Scientist: A loop phenylalanine stands out in this site on acetyl-CoA carboxylase from Lacticaseibacillus manihotivorans, with helices rich in methionine and alanine nearby.

The target is: MVKRAQAQAASGSSESVRCGQAVIAAQPCALAVMDSYYMMGSLGQVAGERLCRLFERATAQRLAVVIVTASGGARMQEGIQSLMQMAKISAARALHVQAGLPYFVVLSDPTMGGVCASFAMQGDVTLAEPHARVGFTGRRVIEATLHNKLPASFQQAEQVMATGFIDAIVPRAQLKARLALLLQLHQEVCHA

The starting binder, 63 residues long, is: PKLTEQEKKEFIKMFMRMVEYAAKMAGKSPKDIKKLLYELEEELKKASDEELLEKFKEFLENA

This is the structural model for those sequences.
Amino acid sequence: MVKRAQAQAASGSSESVRCGQAVIAAQPCALAVMDSYYMMGSLGQVAGERLCRLFERATAQRLAVVIVTASGGARMQEGIQSLMQMAKISAARALHVQAGLPYFVVLSDPTMGGVCASFAMQGDVTLAEPHARVGFTGRRVIEATLHNKLPASFQQAEQVMATGFIDAIVPRAQLKARLALLLQLHQEVCHA
Amino acid sequence: PKLTEQEKKEFIKMFMRMVEYAAKMAGKSPKDIKKLLYELEEELKKASDEELLEKFKEFLENA
């Protein structure tokens, strides 16, 4: 619903990420939802700043952060501006971690490249939807870098979970209940 | 481009996680991964800001 409304309302000028304070089954959190249909390619300056502010506000208000990720397509060509946004987000997240506050991620199909590098695969608990395509880069780059062959099935959430970078595969219908449980189990660290 | 100390730290952390992911996907043993990451971190700490950003950019692009 939110993704469809963004698609219909913001042709040509839509926000690729929506951020705000939310309540999931009586549990407060700072929430961001990314929209893959309007976020084509790399992480832009606007989306990066919004994610940085999300972490900063959550740290100041002692809130858990929940991010539902999606990045556009397979094209993840990162310019210098996008690289600097990745560093900013990663640093803002690190301060949230230093405050002892929890960060949960839901990986939607697809979540690729710099989004994975900077925040999406760095949750205290990282969930993924079934069959989501998740990864940092392509097969060729990894095989060249490590001088090894990769398995035939490559970069689906179920395979990535074997590496420990994804903690659970959760169907969309069950995500709210799982997030509510995670928020409830971690609520003591959010009290100051 | 000139990186702050924090930015350099974050790029090193992100690059290390990307290599860890790739090594696990390639089936390397935990011991080999630990050695690889240790050696990589030492190399990245010595890299110039320009070298670090170029390595990071190249890893993320499907060349």

Colleague: That residue is the target's Phe136, and the binder meets the site mainly with its first and third helices. All structures and binding outcomes here are computational estimates, with nothing measured. Each design is compared with the reference, the best so far.

Scientist: In the binder, glutamine in place of Ala22 and glutamate in place of Lys57: good idea or bad for binding?

Colleague: Bad; predicted binding drops. Ala22 packs against target Ile142 and Leu146, whereas glutamine trades Leu146 for Leu150 and hydrogen-bonds to the Phe136 backbone. Position 57 hardly reaches the target either way. Binder Lys24, Lys28 and Phe59 lose hydrogen bonds, which may outweigh the gain.

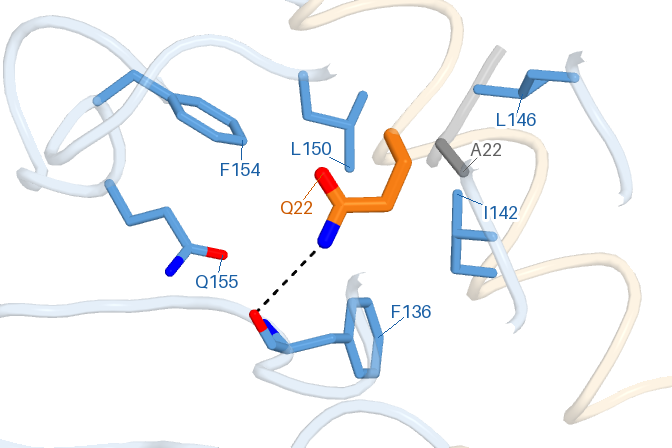
Glutamine in place of Ala22 near Phe136, Ile142 and Leu150, with the old side chain gray, the new one orange and target residues blue. Here and below, any dashes link polar atoms that lie close in one sampled model; the text goes by what most predictions agree on, which may be fewer bonds.

Scientist: How does leucine in place of Gln6 alter recognition of the target?

Colleague: Modelled recognition worsens. Glutamine only grazes target Ala91, while leucine packs against it and Leu95. However, binder Phe11 leaves target Leu83 and Met84, so the peripheral gain may cost more central packing.

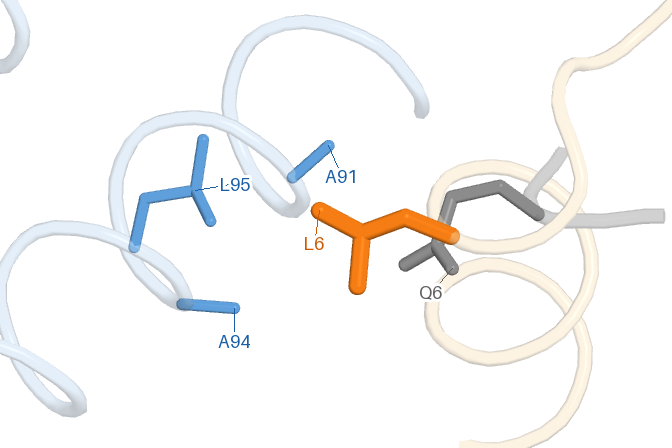
Leucine in place of Gln6, with target Ala91, Ala94 and Leu95.

Scientist: Does arginine in place of Glu20 make a stronger binder than the reference?

Colleague: No, it is predicted to be weaker. Both residues lie against target Phe165, but binder Arg17 loses that ring and moves its hydrogen bond from the target's Met121 backbone to Ala117. Perhaps a second positive charge one turn away unsettles it.

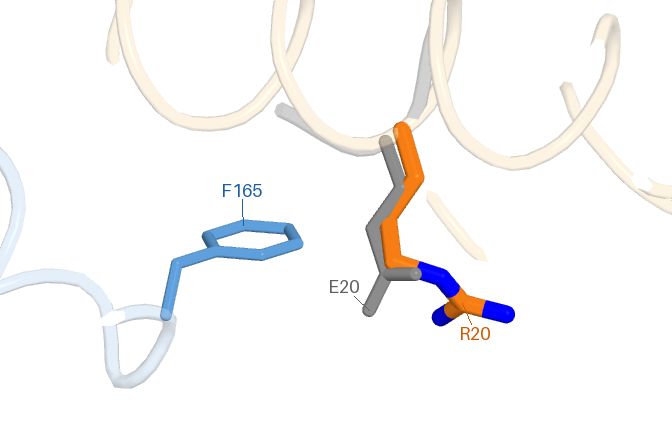
Arginine in place of Glu20, with target Phe165.

Scientist: Does glutamine in place of Ala22, alone, tend to improve or spoil binding?

Colleague: It tends to spoil computed binding. Alanine's packing with target Ile142 and Leu146 gives way to a hydrogen bond with Thr137, and binder Arg17 approaches the like charge of target Arg93. In this pose, a polar bond seems poor compensation for hydrophobic contact.

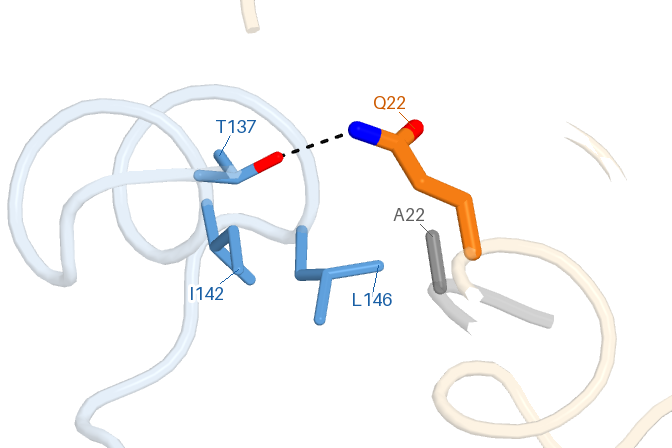
Glutamine in place of Ala22, with target Thr137, Ile142 and Leu146.

Scientist: Phenylalanine in place of Tyr21 with tyrosine in place of Phe56: good idea or bad?

Colleague: Bad; predicted affinity falls sharply. Ring 21 stays among target Met121, Phe136, Val160 and Phe165, but without its hydroxyl it loses hydrogen bonds to Gln155 and the Val134 backbone. Tyr56 bonds to the target's Leu83 backbone and gives up Met86. The pose shifts, and either mutation could be responsible.

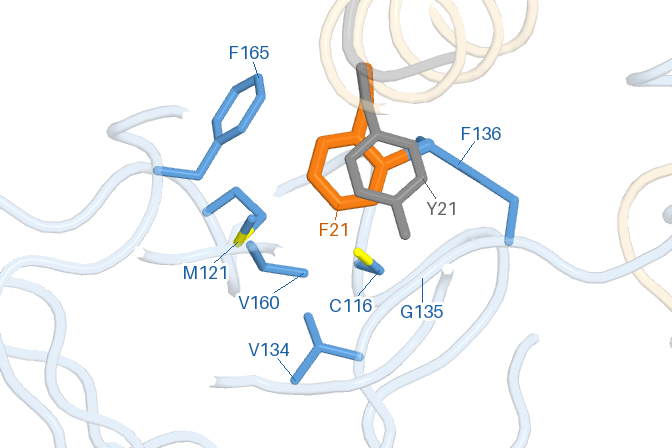
Phenylalanine in place of Tyr21, with target Met121, Val134, Phe136, Val160 and Phe165.

Scientist: What happens to recognition with serine in place of Glu10, glycine in place of Arg17, alanine in place of Leu60 and glycine in place of Glu61?

Colleague: It worsens in the model. Ser10 loses glutamate's hydrogen bond to target Ser90, and Gly17 loses arginine's hold on Met121 and Phe165. Ala60 keeps target Met86, and positions 60 and 61 form new backbone bonds, but these probably cannot replace so much side chain. Glycine also tends to destabilise helices.

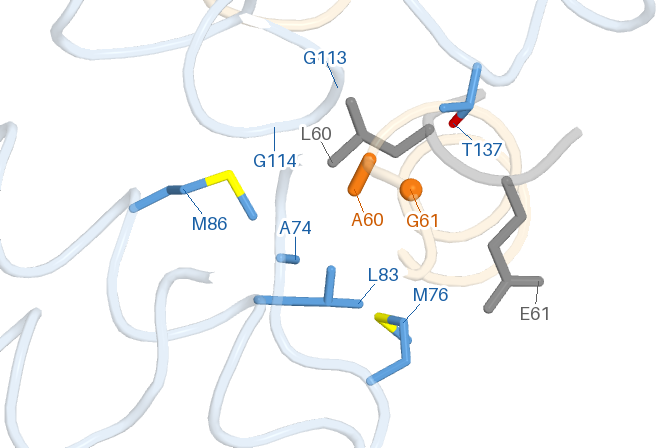
Alanine in place of Leu60 and glycine in place of Glu61, with target Ala74, Met86, Gly114 and Thr137.

Scientist: Is the binder stronger with glutamine in place of Glu10, serine in place of Ala23, isoleucine in place of Ala26 and tyrosine in place of Phe59?

Colleague: No, it is predicted to be much weaker. Tyr59 gains hydrogen bonds to the target backbone at Gly113 and Gly114 but drops phenylalanine's packing with Val141 and Thr145. Gln10 loses target Ser90, Ile26 meets Asn148, and position 23 stays marginal. Binder Arg17 and Glu20 both leave target Phe165, which may contribute.

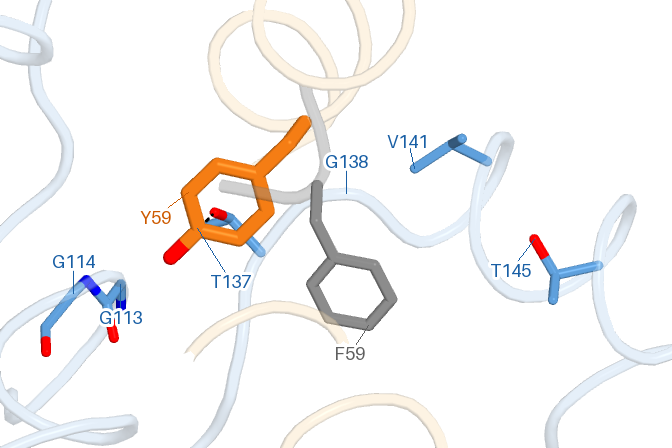
Tyrosine in place of Phe59, with target Gly113, Gly114, Val141 and Thr145.

Scientist: Do isoleucine in place of Glu10 and alanine in place of Met18 improve or spoil binding?

Colleague: They improve predicted binding, and this becomes the reference. Ile10 keeps target Ala87 and Ala91, suitably nonpolar partners, while losing Ser90. Ala18 keeps target Phe136 and releases Ala117, which binder Leu60 now touches. The smaller residue may let the helices settle differently, though neither mutation is isolated.

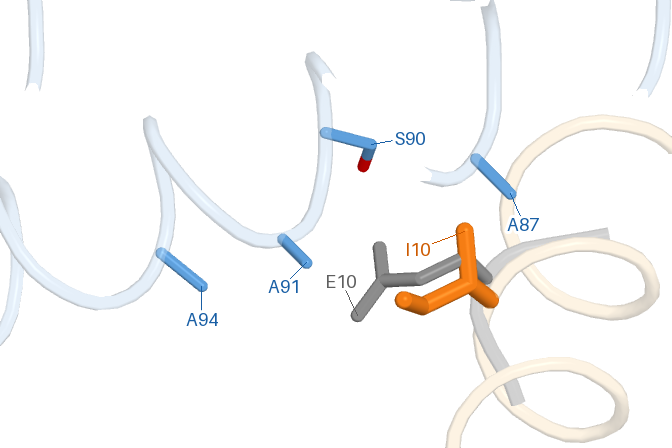
Isoleucine in place of Glu10, with target Ala87, Ser90 and Ala91.

Scientist: Tyrosine in place of Phe11, leucine in place of Met25, threonine in place of Lys28 and tryptophan in place of Leu60: good idea or bad?

Colleague: Bad; the prediction is far worse and yields no reliable binding arrangement. In the reference, all four touch the target: Phe11 at Leu83 and Met84, Met25 at Val160, Lys28 at Asn148, and Leu60 at Met86. Added bulk could be the trouble, but there are no trustworthy new contacts to check.

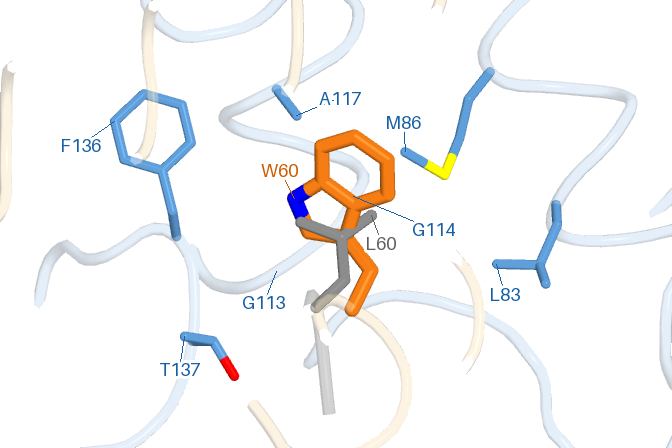
Tryptophan in place of Leu60, with target Met86, Ala117 and Phe136.

Scientist: How does phenylalanine in place of Tyr21, by itself, alter recognition?

Colleague: Computed recognition worsens. The ring keeps target Phe136, Val160 and Phe165 and adds Met121, but the hydrogen bond to Gln155 goes. Binder Ala26 also loses target Leu146 and Asn148. The hydroxyl seems to help anchor this particular pose.

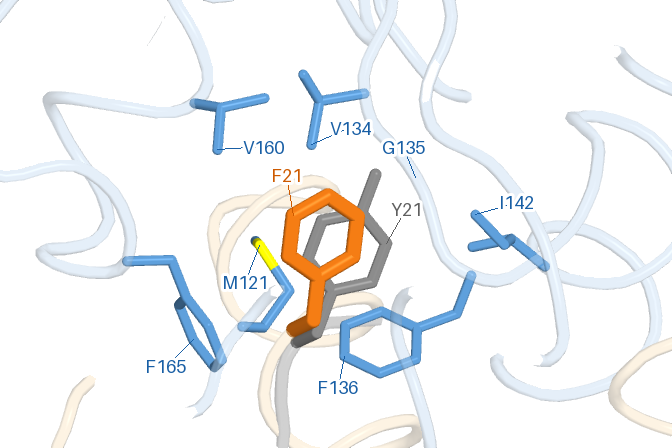
Phenylalanine in place of Tyr21, with target Met121, Phe136, Val160 and Phe165.

Scientist: Does glutamate in place of Ala26 give a stronger binder?

Colleague: No, a much weaker one is predicted. Alanine fits against target Leu146 and Asn148. Glutamate still hydrogen-bonds to Asn148 but loses Leu146, and the pose shifts, separating binder Met25 from target Phe154. A long, charged side chain probably fits this corner poorly.

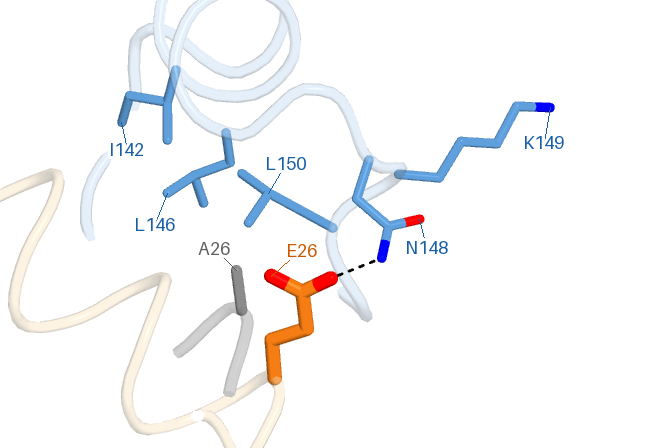
Glutamate in place of Ala26, with target Leu146 and Asn148.

Scientist: Take glutamate in place of Ile10, phenylalanine in place of Tyr21, glutamine in place of Ala22 and glutamate in place of Lys57. Do they improve or spoil binding?

Colleague: They improve modelled binding, giving a new reference that retains Ala18. The pose shifts: Glu10 leaves target Ala87 and reaches Ser90 and Ala94, while Glu57 packs against Leu83, which lysine only brushed. Phe21 trades target Gln155 for Met121, and Gln22 leaves Ile142. The mutations at 21 and 22 each hurt alone, so their value apparently depends on the surrounding sequence and pose.

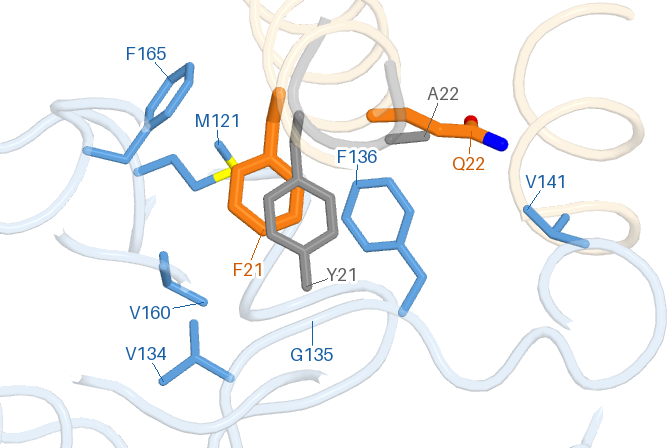
Phenylalanine in place of Tyr21 and glutamine in place of Ala22, with target Met121, Phe136, Val141 and Phe165.

Scientist: Phenylalanine in place of Gln22, threonine in place of Lys24, threonine in place of Glu57 and tryptophan in place of Asn62: good idea or bad?

Colleague: Bad; predicted binding is far poorer, with no dependable pose. Two large rings replace residues that scarcely touch the target. The short threonines may also forfeit Lys24's hydrogen bond to the target's Thr163 backbone and Glu57's packing with Leu83, but the cause remains unclear.

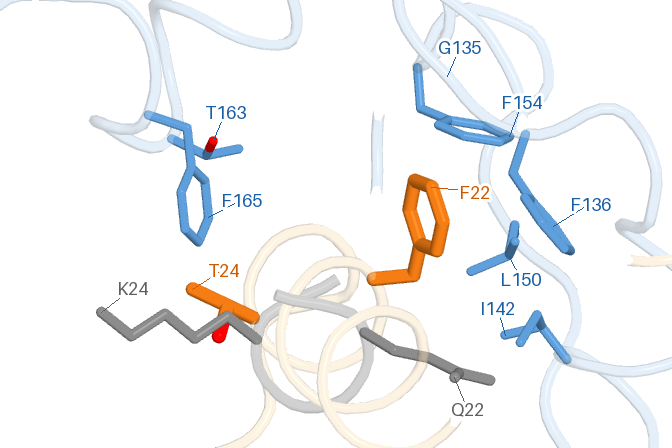
Phenylalanine in place of Gln22 and threonine in place of Lys24, with target Phe136, Thr163 and Phe165.

Scientist: How does recognition change with valine in place of Phe21, methionine in place of Gln22, threonine in place of Lys24 and tyrosine in place of Glu61?

Colleague: It worsens greatly in the model, and the binder sits differently. Val21 keeps target Phe136 and Phe165 but loses Met121 and Val160, while Thr24 loses Thr163. Met22 gains packing with target Ile142 and Leu146, and Tyr61 around Met76 and Leu83. Those gains apparently cannot offset a less filled pocket and the altered pose.

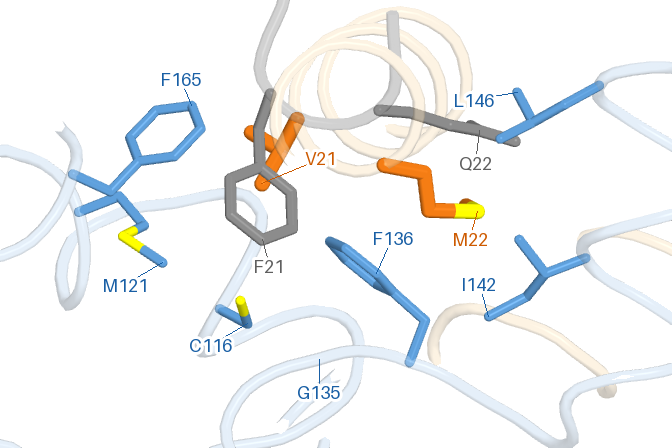
Valine in place of Phe21 and methionine in place of Gln22, with target Met121, Phe136, Ile142 and Phe165.

Scientist: Is the binder stronger with aspartate in place of Lys24 and tyrosine in place of Phe56?

Colleague: No, it is expected to be far weaker. Short Asp24 loses lysine's bond to the target's Thr163 backbone and its packing with Phe165, which binder Arg17 and Glu20 also leave. Tyr56 keeps target Leu83, adds neighbours including Met86 and bonds to the Gly114 backbone. The losses around Phe165 may matter more.

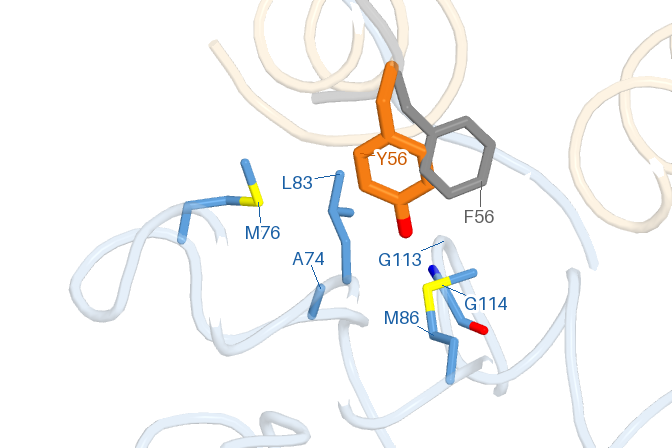
Tyrosine in place of Phe56, with the old binder laid onto the new pose and target Leu83, Met86 and Gly114.

Scientist: Does phenylalanine in place of Leu53 improve or spoil binding?

Colleague: It improves predicted binding and becomes the reference. Leucine touches target Ile80 and Leu83, whereas the ring covers Leu83 and Met84. Binder Glu57 also gains hydrogen bonds to the target backbone at Glu78 and Gly79. A broader hydrophobic face plausibly seats the third helix better.

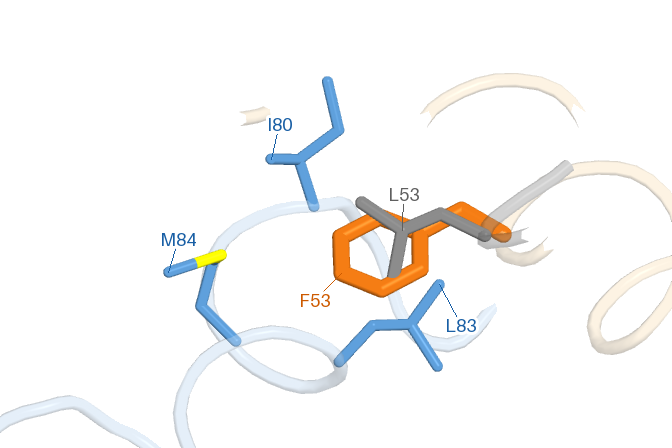
Phenylalanine in place of Leu53, with target Ile80, Leu83 and Met84.

Scientist: Aspartate in place of Glu20 and methionine in place of Ala63: good idea or bad?

Colleague: Bad; computed affinity drops. The shorter Asp20 hardly reaches target Phe165, and Met63 keeps the backbone bond to Thr137 but loses alanine's packing with Phe136. Either loss of aromatic contact could explain it.

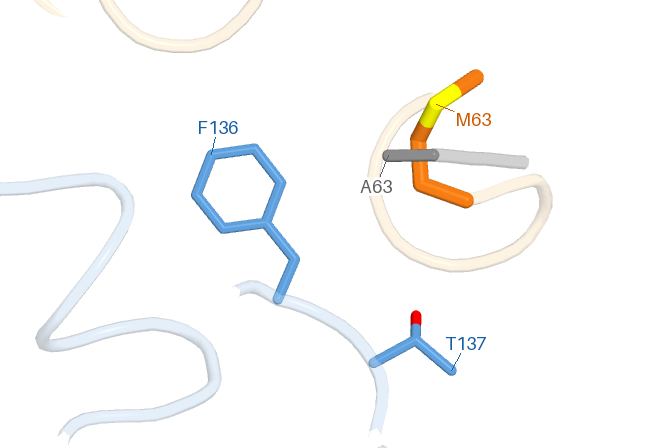
Methionine in place of Ala63, with target Phe136 and Thr137.

Scientist: How do alanine in place of Phe11 and serine in place of Phe53 alter recognition?

Colleague: Predicted recognition worsens greatly, and the pose shifts. Ala11 keeps target Leu83 but loses Ala87. Ser53 leaves target Leu83 and Met84, bonding to the Ile80 backbone instead. Removing both rings probably leaves this hydrophobic patch poorly covered.

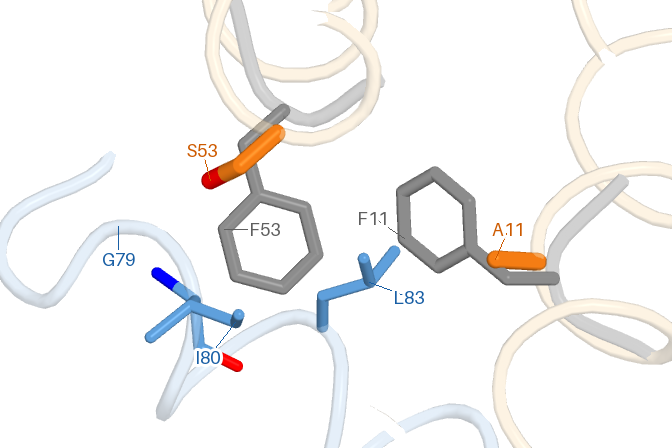
Serine in place of Phe53 and alanine in place of Phe11, with the old binder laid onto the new pose and target Gly79, Ile80 and Leu83.

Scientist: Which design is best overall?

Colleague: The reference carrying Ala18, Phe21, Gln22, Phe53 and Glu57, with Glu10 restored. It has a confidently modelled interface and is predicted to bind far better than the start.

Its sequence is: PKLTEQEKKEFIKMFMRAVEFQAKMAGKSPKDIKKLLYELEEELKKASDEELFEKFEEFLENA

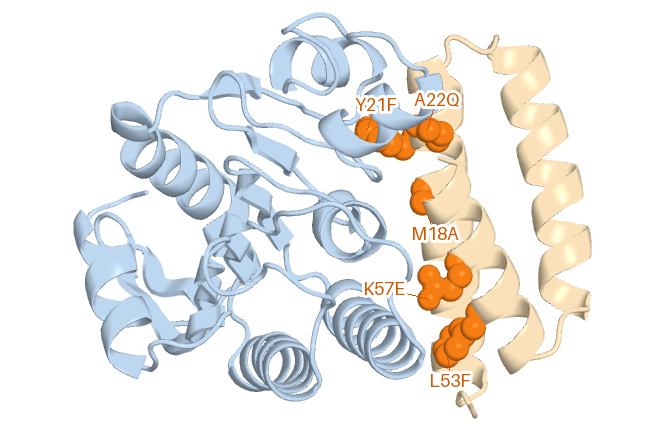
The final complex, with the target pale blue, the binder pale orange and side chains differing from the start as orange spheres.

Scientist: What does this target want from a binder?

Colleague: The predictions favor covering two hydrophobic areas. Around target Leu83, Met84, Met86 and Ala87, they favor phenylalanines at binder positions 11, 53 and 56, alongside Met14. Around target Met121, Phe136, Val160 and Phe165, they favor an aromatic ring at 21, supported by Met25 and small Ala18; whether that ring needs a hydroxyl depends on context. Long polar side chains suit the edges: binder Arg17, Glu20 and Lys24 near target Phe165 and Thr163, and binder Glu57 against the target backbone at Glu78 and Gly79.

They argue against arginine at 20, glutamate at 26 and leucine at 6. Shortening residue 21 or 24, or putting tyrosine at 56, also looks risky, though those mutations only appear in combinations. Throughout, extra contacts at one position are no guarantee of better predicted binding when others slip away.